Tuning a Helical Minibinder Against a PaaI Family Thioesterase

The surface covered by this binder is built mostly from loops. At its center is a greasy ridge rich in proline, with an asparagine and a phenylalanine at one end. Beside the ridge lie an exposed tryptophan and a glycine-containing turn, and along another edge sits a patch of positive charge from lysine and arginine. The target is a PaaI family thioesterase from a Paracoccaceae bacterium, and the sequence shown may be one domain of it. The binder is a helical minibinder of 66 residues. The structures and the changes in binding are all computed predictions, not laboratory measurements.

Target sequence: MEQGAGSVYSHNKEVPEMTGLEIIQGMQKGQFPPPPIAELLNFSLQSVTKGRVVFKGTPTWKCTNPMGTVHGGWYGTILDSTMACSVITELPPGKQFTTLEFKVNLIRPIPLNFEVFAEGKVIHLGNTTAVAEANIHDSKGKVYALGTSTGVIFSPRI

Starting binder sequence: MSKEKAIAILMMQTHVLQDEEDLEDYLEPVLEVYGDEELVEDLREFWRGDEETKQKIFEKYRKYLQ

Folding the sequences together gives this model.
């Protein structure tokens, strides 16, 4: 992915005609590269449906803060990605989404190398704004964090 | 990264646990990932122990922190 030329939108001429759902599904299926931050922080798409996205992630030692715990930013990044992708799956062709704010509540420490799931869903989809929520949980349903997000839906200029 | 280095990091992670309920909530997924009952018991004893006990358990794993 070339950063100076943009993202999946700038390297794939068919993307402007695709729905947001088709774009995120393409990332899941390997048709498009995932966001570089997901590779850096060791999380990836697990499931994608309209308005609901699940990422799976496994924090490694490079994701720890000086006290050895998983960095709050790791929780925040996977939640933010999950919520943003959930909104994107609701968008028609030619619309994009950018986050204005999100909040994270940290609940339980994630043990090193333990796989967790960030599950997001759209709460409100308006003409110009959207609201999403997400949580981080394990395979048994134990919750590690909660998040909410508000952002803007827009049509980028050519 | 080796299993032994991960264990040292897991010991460091216990400092945020506030009570026995937090401890067991944390240890359950540790057992799931590592499948090692001795490790889980060492982490439990590390968290519960006085400074002498913590140091003894830490020394058991210190050689893996390099």
């Amino acid at each position: 992915m070339e950063q100076g030329a943009g993202s999946v939108y700038s390297h794939n001429k068919e993307v402007p005609e695709m729905t947001g759902l088709e774009i995120i599904q393409g990332m899941q299926k390997g048709q498009f590269p995932p966001p570089p931050i997901a590779e850096l922080l060791n999380f990836s798409l697990q499931s994608v449906t309209k308005g609901r996205v699940v990422f799976k992630g496994t924090p490694t030692w490079k994701c720890t803060n000086p006290m050895g715990t998983v960095h709050g930013g790791w929780y925040g990044t996977i939640l933010d990605s999950t919520m943003a992708c959930s909104v994107i799956t609701e968008l028609p062709p030619g619309k994009q989404f950018t986050t204005l704010e999100f909040k994270v509540n940290l609940i339980r420490p994630i043990p090193l190398n333990f796989e967790v799931f960030a599950e997001g869903k759209v709460i409100h989809l308006g003409n110009t704004t959207a609201v999403a929520e997400a949580n981080i949980h394990d395979s048994k349903g134990k919750v590690y964090a909660l998040g909410t997000s508000t952002g803007v839906i827009f049509s980028p200029r050519i | 990264m080796s299993k032994e280095k991960a264990i040292a990091i897991l010991m460091m992670q216990t400092h945020v646990l506030q009570d026995e309920e937090d401890l067991e909530d944390y240890l359950e997924p540790v057992l799931e990932v590592y499948g090692d009952e001795e490790l889980v018991e060492d982490l439990r004893e590390f968290w519960r122990g006085d400074e002498e006990t913590k140091q003894k358990i830490f020394e058991k794993y210190r050689k893996y922190l390099q």

On the target, the ridge runs from Pro109 to Phe114, the tryptophan is Trp61, the turn surrounds Met67 and Gly68, and the positive patch comprises Arg108, Lys140 and Lys142. The binder meets them with its first two helices. In helix 1, Ile9 packs against Leu112, Met12 against Met67 and Gly68, and the Gln13 side chain hydrogen-bonds to the backbone of Gly68, Ile110 and Leu112. In helix 2, Asp25 and Glu28 form salt bridges, pairings of opposite charge, with the positive patch, while Tyr26, Pro29 and Val30 lie on Pro111. Tyr34 hydrogen-bonds to Asn113 and to the backbone of Leu112.

The first round makes the substitution Glu28→Arg in helix 2 of the starting design. The result is a binder likely looser than the best design so far, which stays as it was. Glu28 had formed salt bridges with the target's Lys140 and Lys142; the model cannot place Arg28 reliably. The likely reason is charge: arginine is positive, as the lysines are, so attraction gives way to repulsion.

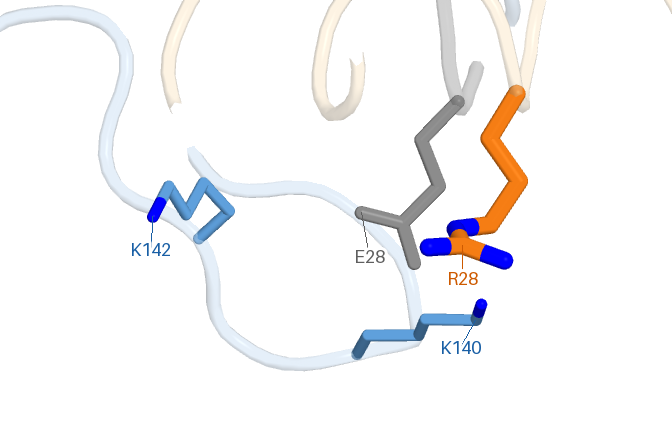
Close-up of Glu28→Arg, with the old side chain in gray, the new one in orange, and the target's Lys140 and Lys142 in blue. Only one of the repeated predictions is pictured each time, with dashes for its possible hydrogen bonds; some don't hold up in repeat predictions, and the text doesn't count them.

The next round combines Lys5→Arg + Ala6→Asp in helix 1 with Tyr26→Phe in helix 2. The sequence containing them is predicted to bind the target more tightly, and it becomes the best design so far. Lys5 had no steady contact, whereas Arg5 lies against Trp61. Ala6 only grazed Leu112; Asp6 packs there and hydrogen-bonds to Asn113. Phe26 keeps the contact with Pro111 and adds Pro109. Ile9 also reaches Trp61, while Met1 leaves it and Gln13 loses its hydrogen bond to the Gly68 backbone. The new polar and aromatic contacts may outweigh those losses, but the round cannot say which substitution matters most.

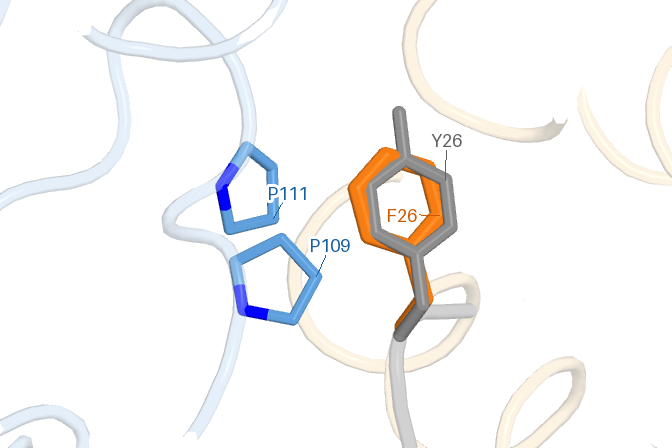
Close-up of Tyr26→Phe beside the target's Pro109 and Pro111.

Round three pairs Val33→Ala, in helix 2, with Lys60→Arg, in helix 4. Against the best design so far, this variant is predicted to win on affinity, and it is carried forward. Val33 had touched Asn113 and Phe114; Ala33 keeps only Phe114. Around it, Glu32 now packs on Phe114 and Tyr34 on Asn113, though Val16 gives up Thr69. Residue 60 has no steady target contact before or after. Perhaps the smaller alanine leaves room for its neighbors to settle closer, but the two substitutions were not separated.

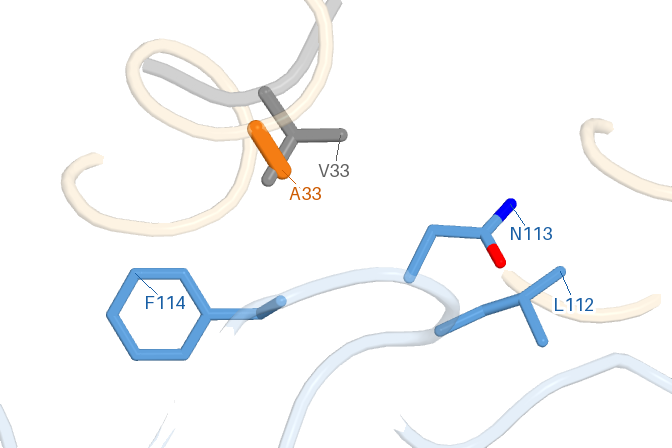
Close-up of Val33→Ala near the target's Leu112, Asn113 and Phe114.

Round four takes Phe26→Val + Tyr34→Phe, both in helix 2. Applied to the best design so far, the pair is predicted to disfavor binding strongly, and it is set aside. Phe26 had covered Pro109 and Pro111, and Tyr34 had hydrogen-bonded to Asn113 and the Leu112 backbone while packing on Asn113. In the variant, neither new side chain has a dependable position. Valine lacks an aromatic ring and phenylalanine lacks tyrosine's hydroxyl, so either loss could contribute.

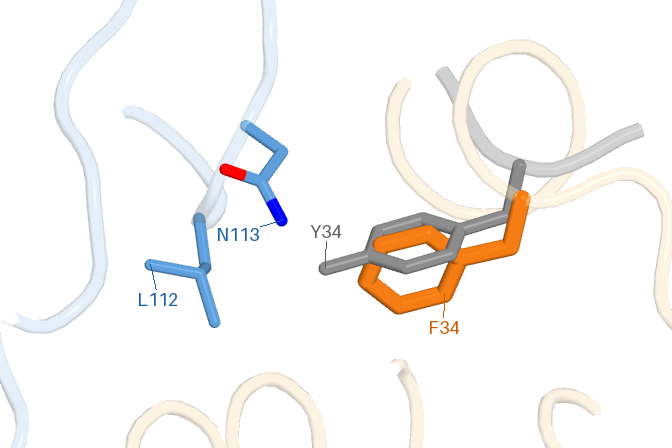
Close-up of Tyr34→Phe near the target's Leu112 and Asn113, with the variant laid onto the earlier design's pose.

Round five joins Arg5→Ser, in helix 1, with Ala33→Leu, in helix 2. This binder is likely far looser than the best design so far, which is kept. Ser5 loses Arg5's contact with Trp61, and Leu33 touches Asn113 in place of Phe114. Met1 gains Trp61 and Leu10 gains Pro111, but Ile9 leaves Trp61, Glu32 leaves Phe114, and Tyr34 loses its hydrogen bond to the Leu112 backbone. Serine may be too short to reach the tryptophan and leucine too bulky for its site; the pair does not show which does more harm.

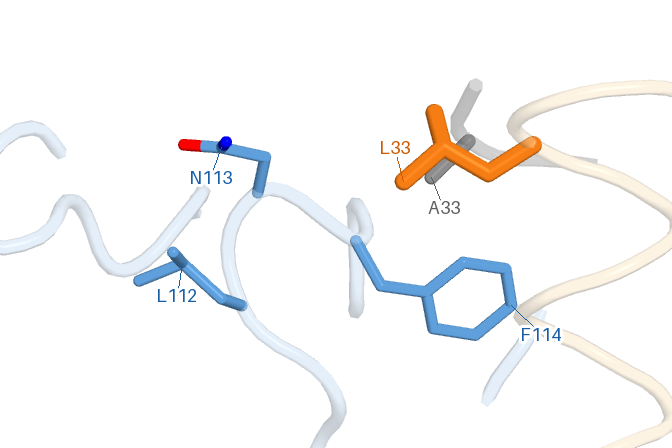
Close-up of Ala33→Leu near the target's Leu112, Asn113 and Phe114.

Round six tests Tyr34→Glu in helix 2. The sequence containing it is predicted to bind the target more loosely, so the best design so far does not change. Tyr34 had packed on Asn113 and hydrogen-bonded both to that residue and to the Leu112 backbone. Glu34 only grazes the same residues. Leu10 picks up Pro111, but Glu32 loses Phe114. Glutamate brings a negative charge and no ring, which probably makes it a poor stand-in for tyrosine here.

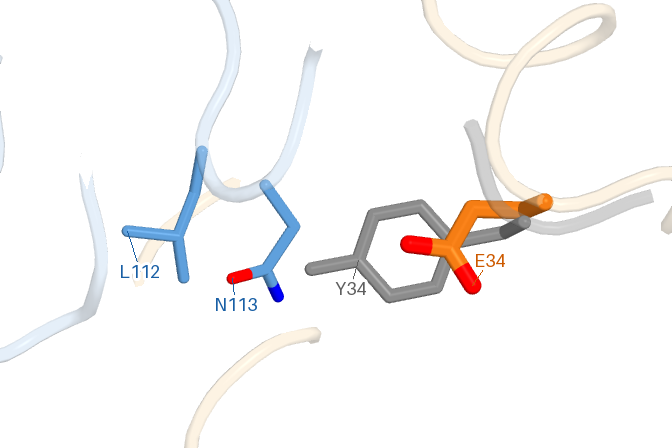
Close-up of Tyr34→Glu near the target's Leu112 and Asn113.

Round seven tries Gly49→Ser, in a loop away from the interface. Against the best design so far, the variant is predicted to win on affinity, and it takes over that place. Neither glycine nor serine has a steady target contact at this position. Elsewhere, Gln13 regains its hydrogen bond to the Gly68 backbone while Tyr34 loses the one to the Leu112 backbone. This exchange does not clearly explain the gain. Serine is less flexible than glycine, so a steadier loop is possible, but that is only an inference.

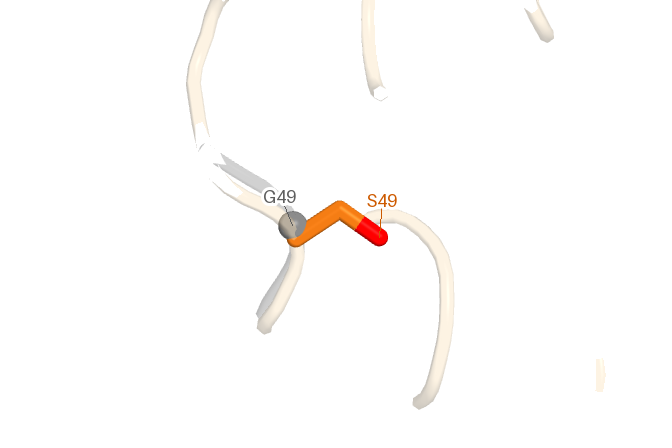
Close-up of Gly49→Ser, where no target residue is close enough to be drawn.

Round eight combines Met12→Ala, in helix 1, with Glu28→Asp + Tyr34→Phe, in helix 2. Applied to the best design so far, the trio is predicted to disfavor binding, and it is not kept. Ala12 still packs on Gly68 but no longer on Met67. Asp28 has no steady contact where Glu28 had bridged Lys140 and Lys142. Phe34 packs on Leu112 and Asn113 without the hydrogen bond to Asn113. Asp6 also loses its bond to Asn113, Leu10 its packing on Leu112, and Gln13 its bond to the Gly68 backbone, against new contacts from Ile9 to Thr64 and Gln13 to Thr69. Lost size, reach and hydrogen bonding could each play a part.

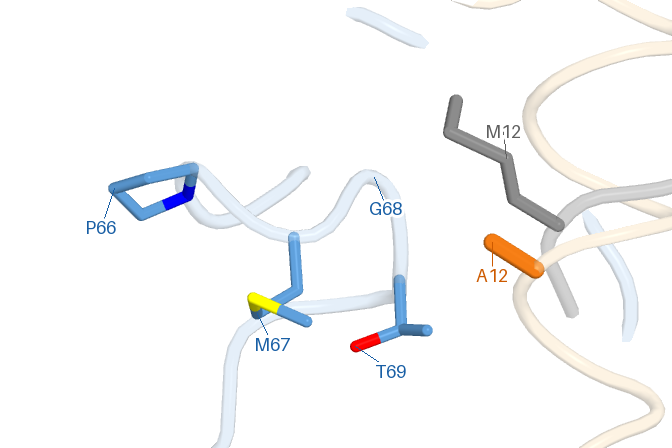
Close-up of Met12→Ala near the target's Pro66, Met67, Gly68 and Thr69.

Round nine sets Leu10→Val, in helix 1, beside Pro29→Phe, in helix 2. The outcome is a binder likely far looser than the best design so far, which remains in place. Leu10 had packed on Leu112, and Pro29 on Pro111 and Phe114; the model finds no trustworthy placement for either replacement. Phenylalanine is much larger than proline and may not fit, but the effect of the smaller valine cannot be separated from it.

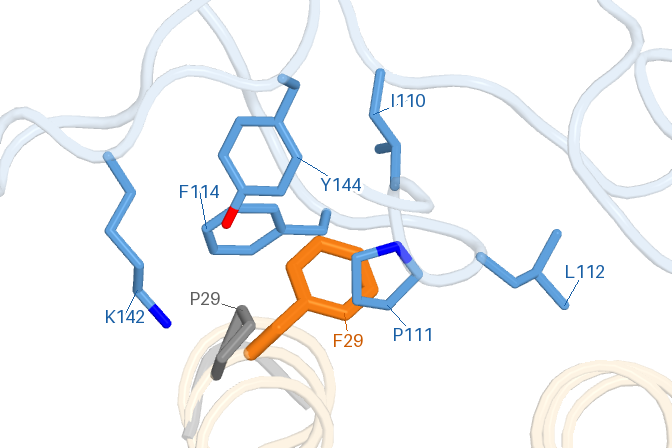
Close-up of Pro29→Phe near the target's Ile110, Pro111, Leu112 and Phe114, with the variant laid onto the earlier design's pose.

Round ten makes Phe26→Ser in helix 2. The sequence containing it is predicted to bind the target far more loosely, and the best design so far stands. Phe26 had rested on Pro109 and Pro111, and Ser26 has no settled position in the model. Serine is small and polar, so it probably cannot replace the broad greasy contact that an aromatic ring makes with the prolines. Here the substitution is alone, so the predicted loss belongs to position 26.

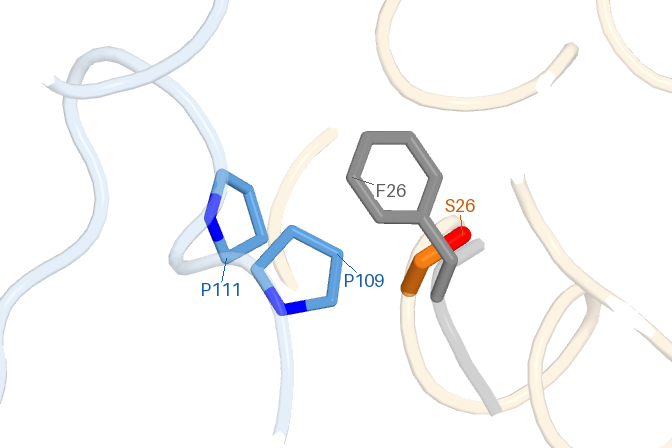
Close-up of Phe26→Ser beside the target's Pro109 and Pro111.

Round eleven brings together Met12→Leu + Gln13→Arg, in helix 1, and Phe26→Val, in helix 2. Against the best design so far, the variant is predicted to lose on affinity by a wide margin, and it is dropped. Met12 had packed on Met67 and Gly68, Gln13 had hydrogen-bonded to the backbone of Gly68, Ile110 and Leu112, and Phe26 had covered the prolines. None of the replacements is placed with confidence. Losing the aromatic ring at position 26 may be damaging enough, which leaves the other two substitutions unresolved.

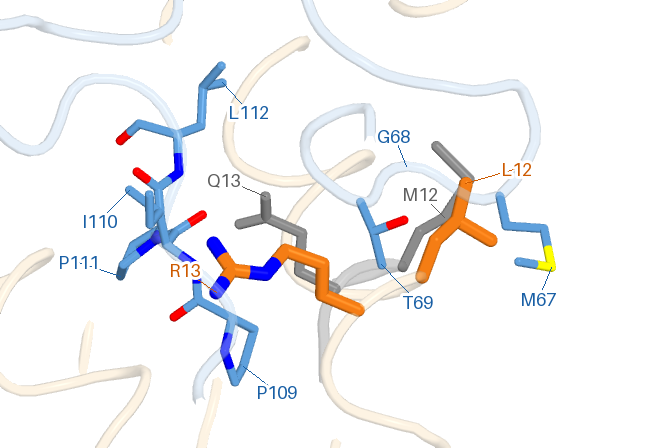
Close-up of Gln13→Arg and Met12→Leu near the target's Met67, Gly68, Ile110, Pro111 and Leu112.

Round twelve tests Glu28→Asp by itself in helix 2. Applied to the best design so far, it is predicted to be binding-neutral, and the existing design is retained. Glu28 had packed on Lys140 and formed salt bridges with Lys140 and Lys142, whereas Asp28 only brushes Lys142. The lost contacts would suggest a penalty, yet none is predicted. Aspartate is shorter but still negative, so the sign of the charge may matter more here than a close salt bridge.

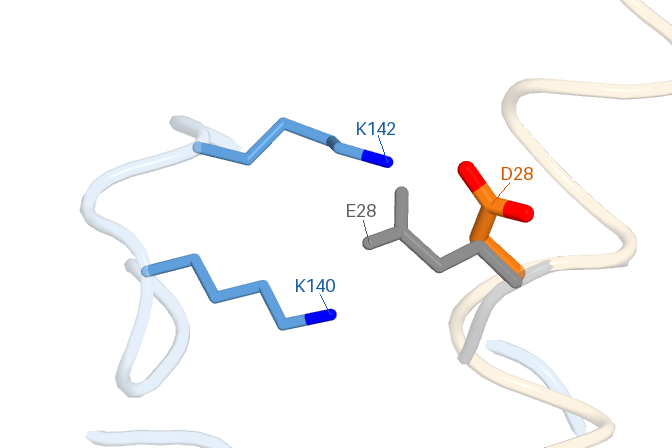
Close-up of Glu28→Asp near the target's Lys140 and Lys142.

Round thirteen introduces Ile9→Glu + Met12→Val, in helix 1, with Pro29→Phe, in helix 2. This binder is likely far looser than the best design so far, which is unchanged. Ile9 had packed on Trp61, Gly68 and Leu112, Met12 on Met67 and Gly68, and Pro29 on Pro111 and Phe114. All three replacements lack a reliable pose. A charged glutamate is ill suited to Ile9's greasy surroundings, but the shared result does not isolate its effect.

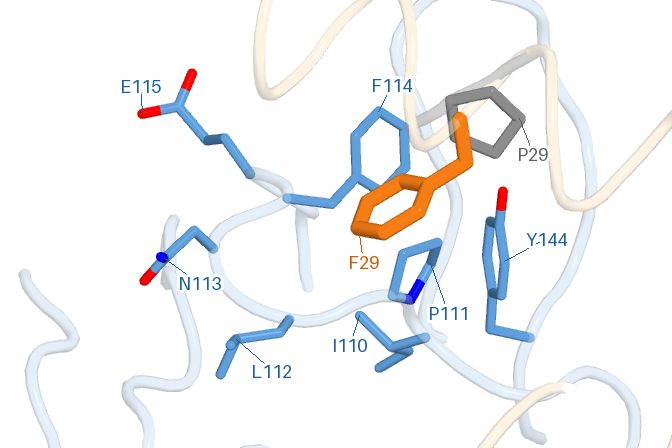
Close-up of Pro29→Phe near the target's Pro111, Leu112, Asn113 and Phe114, with the variant laid onto the earlier design's pose.

Round fourteen makes Gln13→Ile in helix 1. The sequence containing it is predicted to bind the target far more loosely, and it is not carried forward. Gln13 had packed on Pro111 and hydrogen-bonded to the backbone of Gly68, Ile110 and Leu112. Ile13 has no dependable placement. An isoleucine side chain cannot form hydrogen bonds, so it probably leaves those backbone groups unsatisfied.

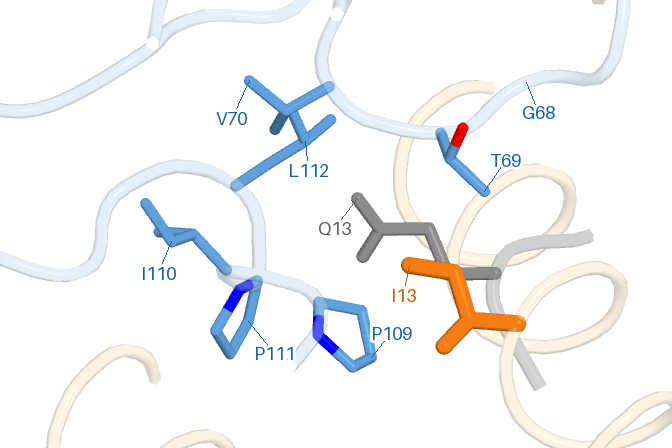
Close-up of Gln13→Ile near the target's Gly68, Ile110, Pro111 and Leu112.

Round fifteen couples Arg5→Leu, in helix 1, with Glu28→Arg, in helix 2. Against the best design so far, the variant is predicted to lose heavily on affinity, so that design stays. Leu5 still packs on Trp61, but Arg28 has no steady contact with the lysines. Nearby, Asp25 loses its salt bridge with Arg108 and its backbone hydrogen bond to Lys142. Positive charge facing a positive patch is again a plausible cause, although the contribution of Leu5 is not isolated.

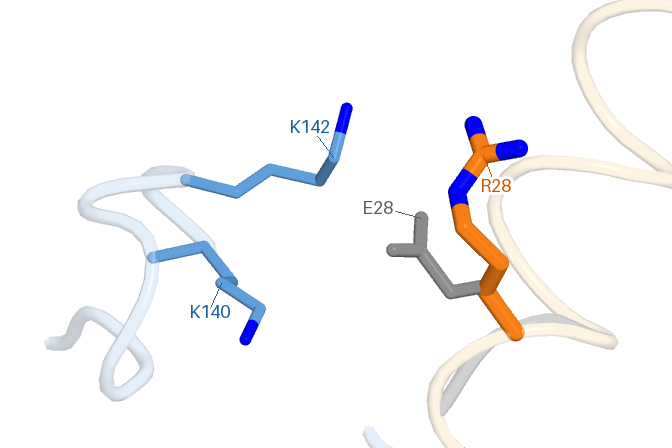
Close-up of Glu28→Arg near the target's Lys140 and Lys142.

Round sixteen changes helix 1 at three places, with Arg5→Val + Asp6→Met + Ile9→Tyr. Applied to the best design so far, the set is predicted to disfavor binding strongly, and it is left behind. Val5 loses Trp61. Met6 packs on Asn113 but gives up Asp6's hydrogen bond to it and the contact with Leu112. Tyr9 keeps Trp61 and Leu112 and exchanges Gly68 for Thr64. Gln13 loses the Gly68 backbone, while Glu32 gains a hydrogen bond to Ser139 and Tyr34 one to the Leu112 backbone. Methionine cannot replace aspartate's charged, hydrogen-bonding group, but the contacts do not fully explain so large a drop.

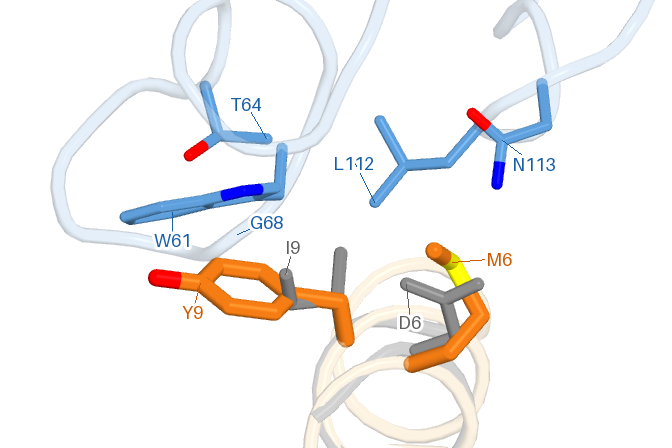
Close-up of Ile9→Tyr and Asp6→Met near the target's Trp61, Thr64, Gly68, Leu112 and Asn113.

Round seventeen tests Tyr34→Phe alone in helix 2. The product is a binder likely looser than the best design so far, which is kept. Phe34 packs on both Leu112 and Asn113, yet the hydrogen bond from Tyr34 to Asn113 is gone. Asp6 also loses its hydrogen bond to Asn113, and Leu10 its packing on Leu112. Since the ring remains, the missing hydroxyl is the likely source of the predicted loss.

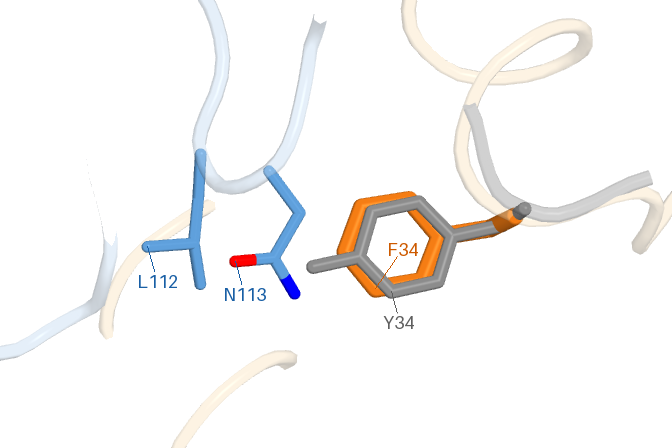
Close-up of Tyr34→Phe near the target's Leu112 and Asn113.

The best design overall is therefore the one reached with Gly49→Ser. It also carries Lys5→Arg, Ala6→Asp, Tyr26→Phe, Val33→Ala and Lys60→Arg, and it is predicted to bind far more tightly than the starting design.

Final binder sequence: MSKERDIAILMMQTHVLQDEEDLEDFLEPVLEAYGDEELVEDLREFWRSDEETKQKIFERYRKYLQ

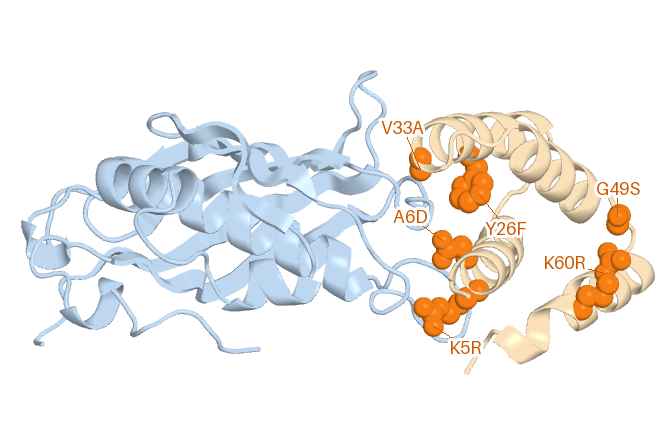
The whole final complex, with the target in pale blue, the binder in pale orange, and the side chains that differ from the start shown as orange spheres.

What this target appears to want is a greasy, well-fitted helical face with polar groups at a few exact points. The clearest lessons come from substitutions tested alone. At position 26, the predictions favor an aromatic side chain over Pro109 and Pro111; serine is strongly disfavored, and valine appears only in poor combinations. At position 13, they favor glutamine, which can hydrogen-bond to the target's backbone, over isoleucine. At position 34, they favor tyrosine, which offers both a ring and a hydroxyl to Asn113, over phenylalanine or glutamate. At position 28, a negative charge suits the lysines: aspartate is predicted to serve about as well as glutamate, while arginine is best avoided.

Other positions call for more caution, because their substitutions came in groups. The predictions are consistent with arginine at 5 beside Trp61, aspartate at 6 near Asn113, and greasy side chains at 9, 10 and 12. They also fit a compact proline at 29 and a small alanine at 33, where bulkier replacements appear only in variants that fared much worse. Asp25, which pairs with Arg108 and Lys142, was never substituted, so keeping it is sensible but untested. The predicted benefit of serine at 49 is a reminder that a residue outside the interface can matter for reasons the contacts do not reveal.